The target is an ACT domain-containing protein from Nocardioidaceae.

Target sequence: MKLARYPETLAVVKLPPGAEVPAWAESSSIFSVTATATETSVVCAARSVPKKSVHQRPFTAFEVEGPLNFSLTGVLAQLLAPLAEAEISVFTLSTFDTDWILVPGDAADRAEEEWRRSGHTVEPATTTGADKK

Starting binder, a nanobody (VHH) numbered sequentially along its chain: EVQLVESGGGTVQPGGSLRLSCEVSGTIYGIAEAGWDRQAPGKQRELVATIYSSGRTNYADSVKGRFAISRDKDKNTVYLEMNNLKPEDTAVYYCDVVDLGSTTYYNPGSWGQGTQVTVSS

In silico complex, binder last:
């Protein structure tokens, strides 16, 4: 598989169930909201997050080169198994076209090395998610 | 614990220039990214400039071409060069740093007091 490493660092933020999307999160080029019965989970730029909010940061984002066919199997399994063997924790999210793998900032270089050792390609992203127009 | 100290603010006339400095001290694993935010009275905090560990930069549209962020790796200092200043740039400017090794749900003590920039006739 081919992955793109993004230079922007991300945070994972926990908000109460039913929370409105905060304005500070919408400035991010990588922005995800997952609402469940028990929480609202937000992925956004690490610098946008209020320091006193319940969150974890930093994460480095890797995008799987897409678009991926919905019928494909084992994409995440192939990518996550080497990281599990190396004891690297992950936070994953999926879009219509592809999957994203977030790793702790201090594990990002190790994650690249483990993926390359497993036969995957990791290259810098050609467009940052933090650029504004 | 990371500590940030901003300096270099002041009052200038429109068209003037200032250089802001942010000294980063304390125990830090590494800087994943750094940046400057600003907040004018009665307004929300705005992200102004970011420098990533790769050296790439990003700017708010309102300051692109006029402001330049840089970092001195030897001194653990982050700078903001501000040129062609306008009255709408009047705000308190805050430095921000994201530590590579910080994975807790918040990082106490990472914010400074900010430095005031005033652009007036």
């Amino acid at each position: 598989m081919k992955l793109a490493r993004y230079p922007e660092t991300l945070a994972v933020v926990k908000l109460p169930p039913g929370a409105e999307v905060p304005a500070w999160a919408e400035s991010s080029s990588i922005f995800s909201v997952t609402a469940t019965a028990t929480e609202t989970s937000v992925v956004c730029a690490a610098r946008s997050v209020p320091k006193k909010s319940v969150h974890q940061r930093p994460f480095t984002a890797f995008e799987v080169e897409g678009p991926l066919n919905f019928s494909l199997t084992g994409v995440l399994a192939q990518l996550l198994a080497p990281l599990a063997e190396a004891e690297i924790s992950v936070f994953t999210l999926s879009t219509f076209d592809t999957d994203w793998i977030l790793v702790p900032g201090d594990a990002a270089d190790r994650a690249e090395e483990e993926w390359r050792r497993s036969g995957h390609t990791v290259e810098p992203a050609t467009t940052t998610g933090a650029d504004k127009k | 614990e990371v500590q940030l100290v901003e300096s270099g603010g002041g009052t200038v006339q429109p068209g003037g220039s200032l250089r802001l400095s942010c000294e980063v001290s304390g125990t830090i694993y590494g800087i994943a990214e750094a940046g400057w935010d600003r907040q004018a009275p009665g307004k929300q905090r705005e992200l102004v400039a970011t420098i990533y560990s790769s050296g790439r930069t990003n700017y708010a549209d309102s300051v692109k071409g006029r402001f330049a962020i840089s970092r001195d790796k030897d001194k653990n200092t982050v700078y903001l060069e501000m040129n062609n200043l306008k009255p709408e740039d009047t705000a308190v400017y805050y430095c921000d740093v994201v530590d590579l090794g910080s994975t807790t749900y918040y990082n106490p003590g990472s914010w400074g007091q900010g430095t005031q920039v005033t652009v007036s006739s």

All structures and effects on binding are computed predictions, not measurements.

## Variant 1: Thr103 to Pro

Swapping Thr103 to Pro in the binder's CDR3 is predicted to leave its hold on the target looser than that of the starting design. Thr103 makes a backbone-to-backbone hydrogen bond with target Arg57, whereas the variant cannot be placed reliably. Proline lacks an amide hydrogen and constrains the backbone, either of which could disrupt this pairing. The starting design remains the current lead.

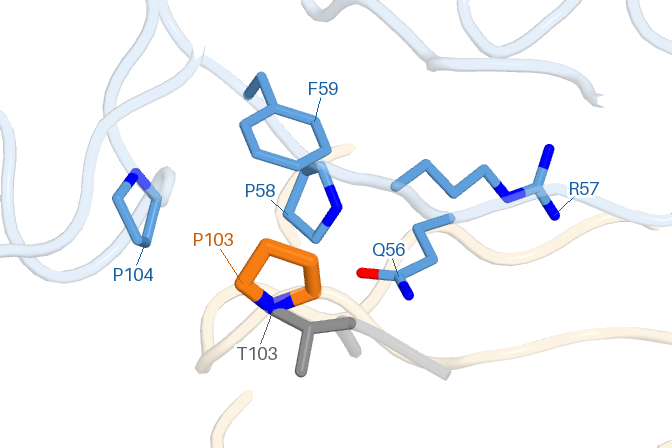
Thr103 to Pro, with the old side chain in gray, the new one in orange, and target residues including Gln56, Arg57 and Pro58 in blue. The close-ups each come from a single predicted structure, whose polar contacts are dashed; a bond that most other predictions lack is treated as absent in the text.

## Variant 2: Tyr29 to Asn

If the binder acquires Tyr29 to Asn in CDR1, the complex is expected to be about as stable as before. Tyr29 rests against target Asp106, while the smaller Asn makes no persistent contact. The ring therefore appears to contribute little. The swap is not kept.

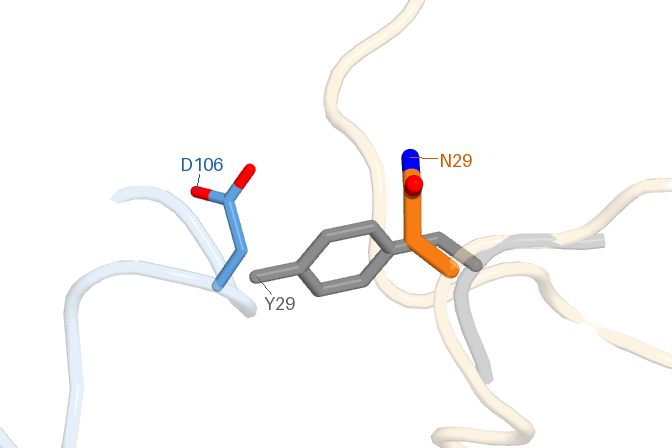
Tyr29 to Asn, shown with target Asp106.

## Variant 3: Tyr105 to Arg

One would expect the Tyr105 to Arg variant to bind more weakly than the current lead. In CDR3, Tyr105 lies against target His55, and their backbones share a hydrogen bond. With Arg, no dependable binding arrangement emerges. A flexible, charged chain may support the backbone pairing less well than an aromatic ring, and Tyr105 stays.

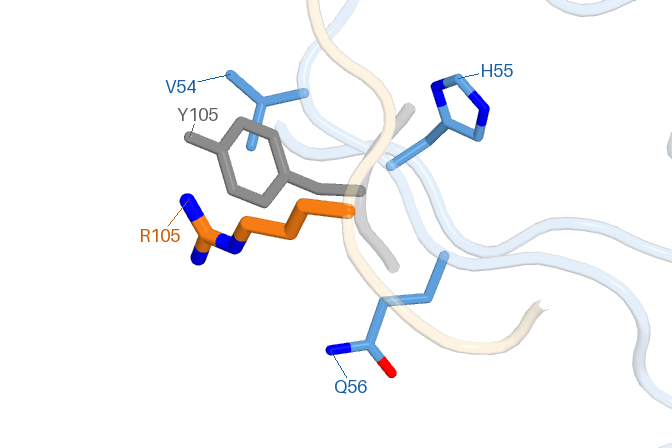
Tyr105 to Arg, shown with target Val54, His55 and Gln56.

## Variant 4: Asp96 to Pro

Between Asp96 to Pro and the current lead, predicted binding gives a large advantage to the lead. Asp96, at the base of CDR3, forms salt bridges with target Arg47 and Lys51, while the variant's position on the target is uncertain. Proline removes the complementary charge and may also distort the local strand. The swap is discarded.

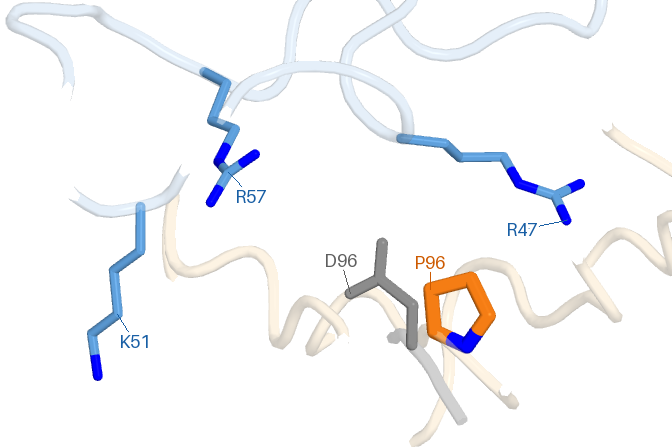
Asp96 to Pro, shown with target Arg47, Lys51 and Arg57.

## Variant 5: Ser110 to Tyr

Judged against the current lead, the modelled hold of the Ser110 to Tyr variant is neither appreciably firmer nor looser. Ser110 in CDR3 only grazes target Lys51, and Tyr finds no lasting partner. Elsewhere, binder Arg56 gains a salt bridge with target Asp131, while binder Val98 loses contact with target Ala46 and Arg47. These shifts may offset each other, and the lead is unchanged.

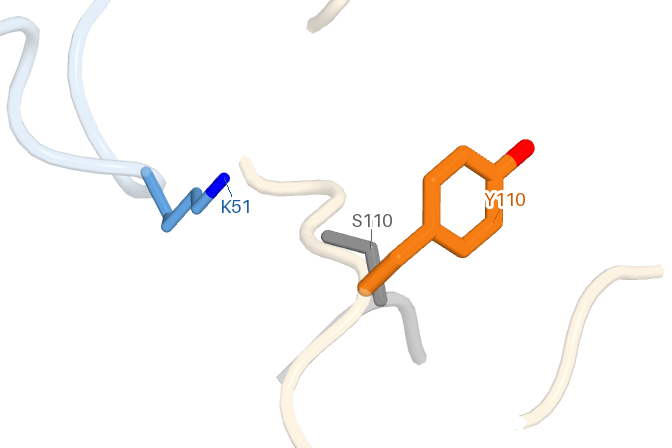
Ser110 to Tyr, shown with target Lys51.

## Variant 6: Glu33 to Tyr and Tyr106 to Asp

Together, Glu33 to Tyr in CDR1 and Tyr106 to Asp in CDR3 leave the predicted hold far looser than the current lead's. Glu33 hydrogen-bonds to the backbone and side chain of target Thr9 and forms a salt bridge with target Arg47. Tyr106 merely skims target Lys51, Lys52 and Ser53. The variant has no well-defined placement. Loss of the Glu33 network is the likelier cause, but the swaps are not tested separately. Neither is kept.

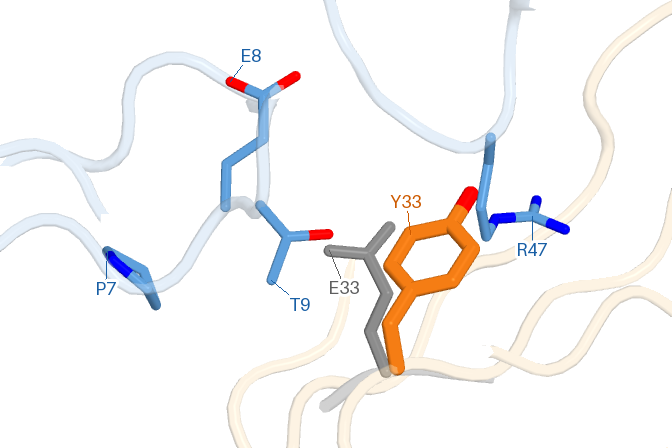
Glu33 to Tyr, with the variant overlaid on the earlier design's pose beside target Pro7, Glu8, Thr9 and Arg47.

## Variant 7: Arg56 to Lys

With Arg56 to Lys in CDR2, the complex is predicted to be about as stable as before. Arg56 leans on target Thr128, whereas Lys meets target Pro7. The swap preserves a long, positive side chain and apparently trades contacts of similar value. The current lead retains Arg56.

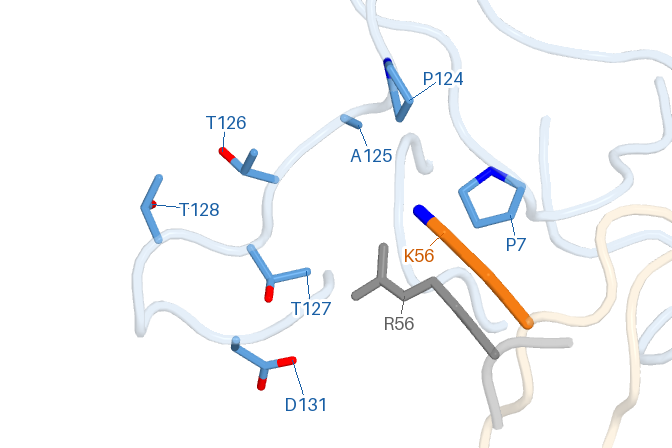
Arg56 to Lys, shown with target residues including Pro7, Ala125, Thr128 and Asp131.

## Variant 8: Val98 to Asp

The Val98 to Asp variant would be expected to bind more weakly than the current lead. Val98 in CDR3 nestles among target Ala46, Arg47, Arg57 and Pro58, but the Asp variant yields no trustworthy arrangement. Despite the nearby arginines, this spot probably suits a nonpolar group, since shielding a carboxylate from water is costly without well-aligned partners. Val98 stays.

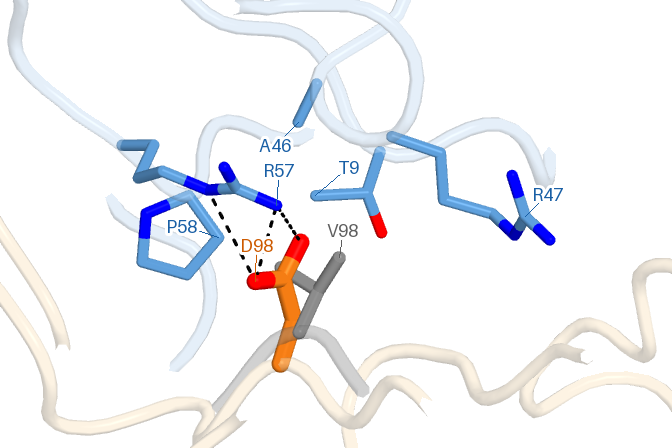
Val98 to Asp, shown with target Thr9, Ala46, Arg47, Arg57 and Pro58.

## Variant 9: Ser54 to Asp

For Ser54 to Asp against the current lead, predicted binding gives a large advantage to the variant. Both Ser and Asp at this CDR2 position only brush target Pro7, so the contacts do not explain the gain. Longer-range electrostatics or a change in the loop's preferred shape might contribute. The variant becomes the current lead.

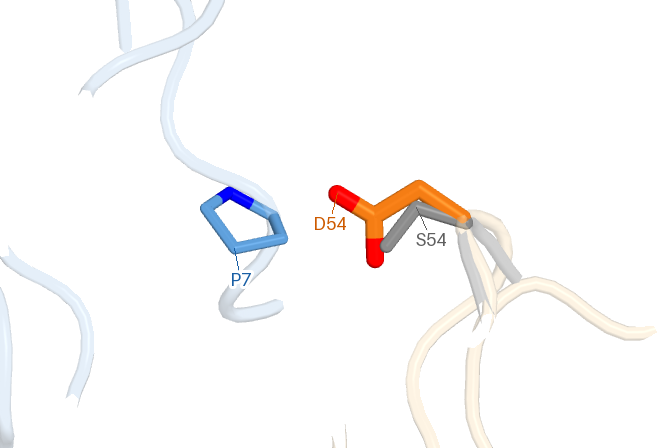
Ser54 to Asp, shown with target Pro7.

## Variant 10: Val98 to Ile

Relative to the current lead, the computed hold of the Val98 to Ile variant is essentially unchanged. In this lead, Val98 contacts target Ala46 and Pro58, and Ile additionally reaches target Thr9 and Arg47. Taken with the Asp result, this suggests that nonpolar character matters more here than extra contact. The swap is not carried forward.

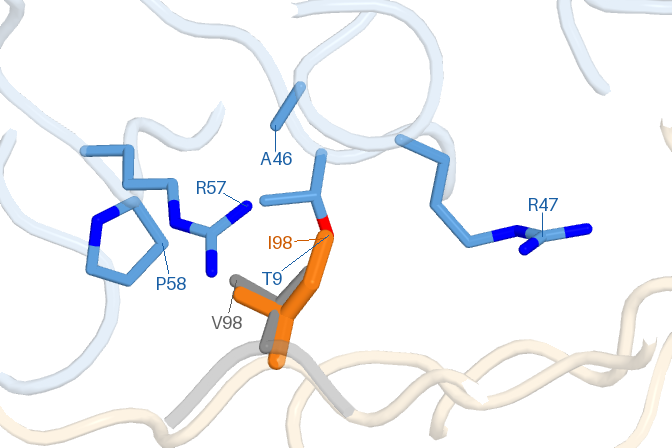
Val98 to Ile, shown with target Thr9, Ala46, Arg47, Arg57 and Pro58.

## Variant 11: Pro108 to Gly

Pro108 to Gly in CDR3 leaves the binder's predicted hold tighter than the current lead's. Pro108 has no consistent target contact, while Gly lightly touches target Lys51 and Lys52, and binder Val98 loses contact with target Ala46. These small changes do not account for the gain, though a more flexible backbone may let CDR3 settle with less strain. Gly108 joins Asp54 in the lead.

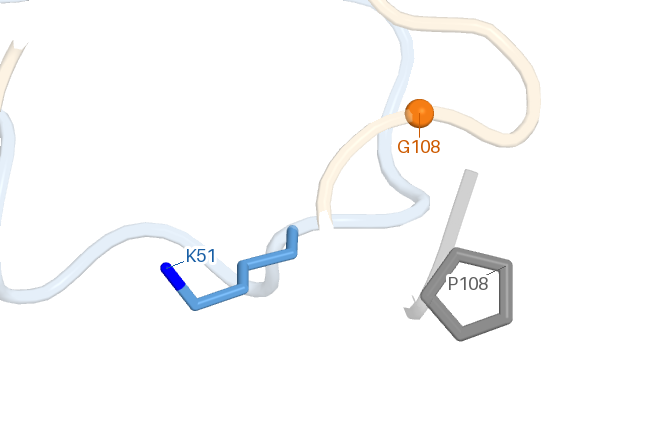
Pro108 to Gly, with the old binder overlaid on the new pose beside target Lys51.

## Variant 12: Asp96 to Tyr

If the binder acquires Asp96 to Tyr, the complex is expected to be far less stable than with the current lead. Tyr cannot replace the salt bridges to target Arg47 and Lys51, and the variant cannot be positioned with confidence. Residues as different as Pro and Tyr both incur large losses, which points to the missing negative charge as the shared cause. Asp96 is retained.

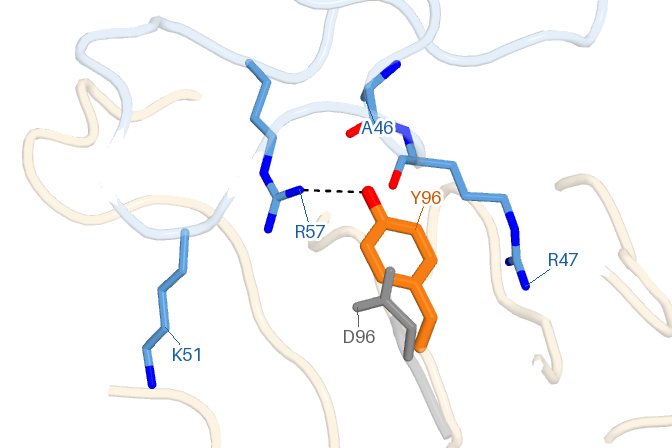
Asp96 to Tyr, shown with target Ala46, Arg47, Lys51 and Arg57.

## Variant 13: Tyr52 to Phe and Gly101 to Trp

One would expect the variant combining Tyr52 to Phe in CDR2 and Gly101 to Trp in CDR3 to bind more tightly than the current lead. Phe52 keeps the tyrosine's contacts with target Pro7, Glu8 and Thr128 and adds Ala130. Gly101 only grazes target Arg57, Pro58 and Asp106, whereas Trp rests against Asp106. Neighboring binder Ser102 gains hydrogen bonds to target Gln56 and the Pro58 backbone, plus contact with target Pro104.

A less polar ring at position 52 and a better-seated CDR3 could both help, but neither swap can be credited alone. Both enter the lead.

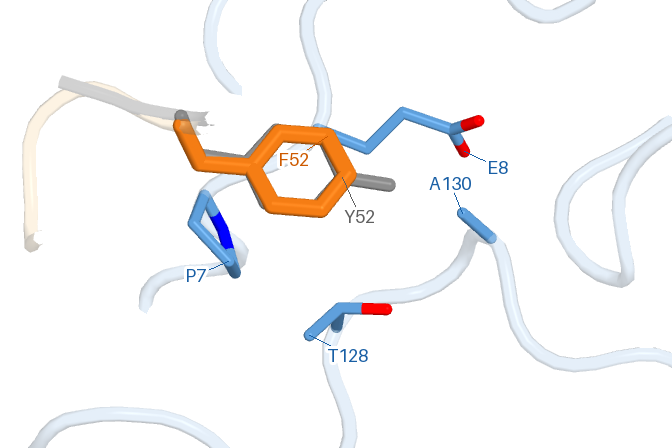
Tyr52 to Phe, shown with target Pro7, Glu8, Thr128 and Ala130.

## Variant 14: Tyr105 to Asn

Between Tyr105 to Asn and the current lead, the advantage in predicted binding goes to the lead. Tyr105 pairs with the backbone of target His55 and lies against both His55 and Arg57, while Asn only skims target His55 and Gln56. Binder Tyr106 takes over the packing against target His55 and Arg57, but binder Ser102 loses its contacts with target Gln56, Pro58 and Pro104. As with the Arg swap, the ring seems to help hold this stretch of CDR3 in place. Tyr105 stays.

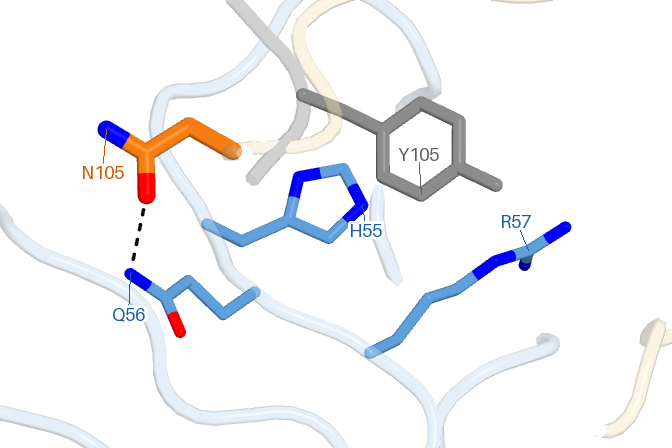
Tyr105 to Asn, shown with target His55, Gln56 and Arg57.

## Variant 15: Glu33 to Tyr and Gly108 to Tyr

Judged against the current lead, the variant with Glu33 to Tyr and Gly108 to Tyr has a far looser predicted hold. In the lead, Glu33 bonds to target Thr9 and Arg47, and Gly108 brushes target Lys51 and Lys52. No reliable placement is found for the variant. Both variants carrying Tyr33 fare much worse, which implicates that swap without isolating it, and added bulk at position 108 may also contribute. Neither swap is kept.

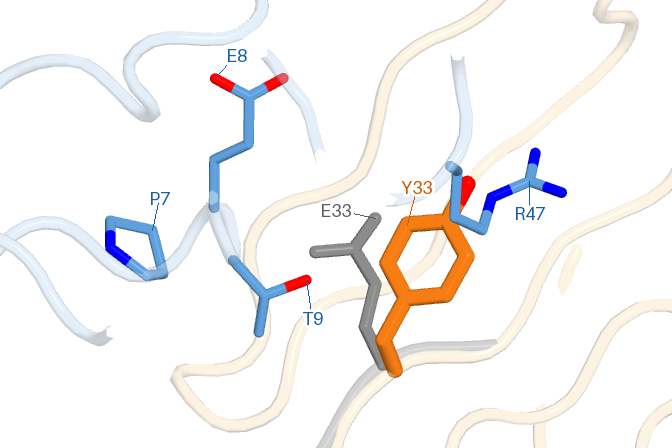
Glu33 to Tyr, with the variant superimposed on the earlier design's pose near target Pro7, Glu8, Thr9 and Arg47.

## Final design and target preferences

The best design is variant 13, which carries Tyr52 to Phe, Ser54 to Asp, Gly101 to Trp and Pro108 to Gly. Its predicted binding is far better than that of the starting design, and its interface is modelled with confidence.

Final sequence: EVQLVESGGGTVQPGGSLRLSCEVSGTIYGIAEAGWDRQAPGKQRELVATIFSDGRTNYADSVKGRFAISRDKDKNTVYLEMNNLKPEDTAVYYCDVVDLWSTTYYNGGSWGQGTQVTVSS

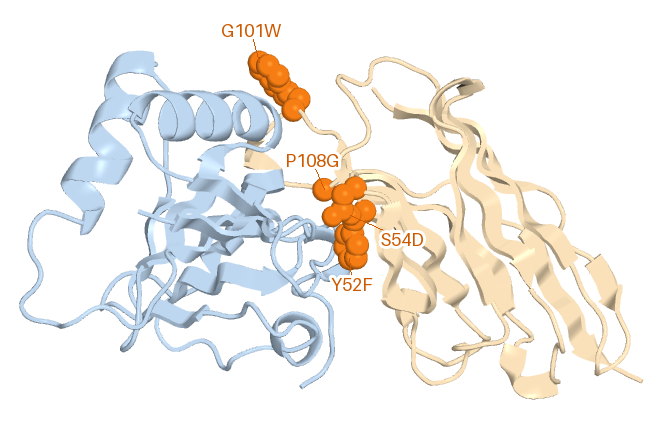
The whole final complex, with the target in pale blue, the binder in pale orange, and side chains that differ from the start as orange spheres.

The predictions favor a binder that surrounds target Arg47 with acidic side chains. Binder Glu33, Asp37 and Asp96 all form salt bridges with it, supported by Leu47, Ala49 and Thr50. Glu33 also engages target Thr9, and Asp96 engages target Lys51.

In CDR3, they favor backbone pairing of binder Leu100, Thr103 and Tyr105 with target Asp106, Arg57 and His55, respectively, along with nonpolar Val or Ile at position 98 and the tyrosine ring at 105. The predicted gains come from around this core: Asp at binder position 54, Gly at 108, and Phe at 52 combined with Trp at 101. Positions 29, 56 and 110 tolerate the swaps tried without benefit.

The predictions argue against removing the binder's acid at 96 and probably at 33, placing an acid at 98, putting proline at 103, or trading the ring at 105 for a charged or small polar side chain.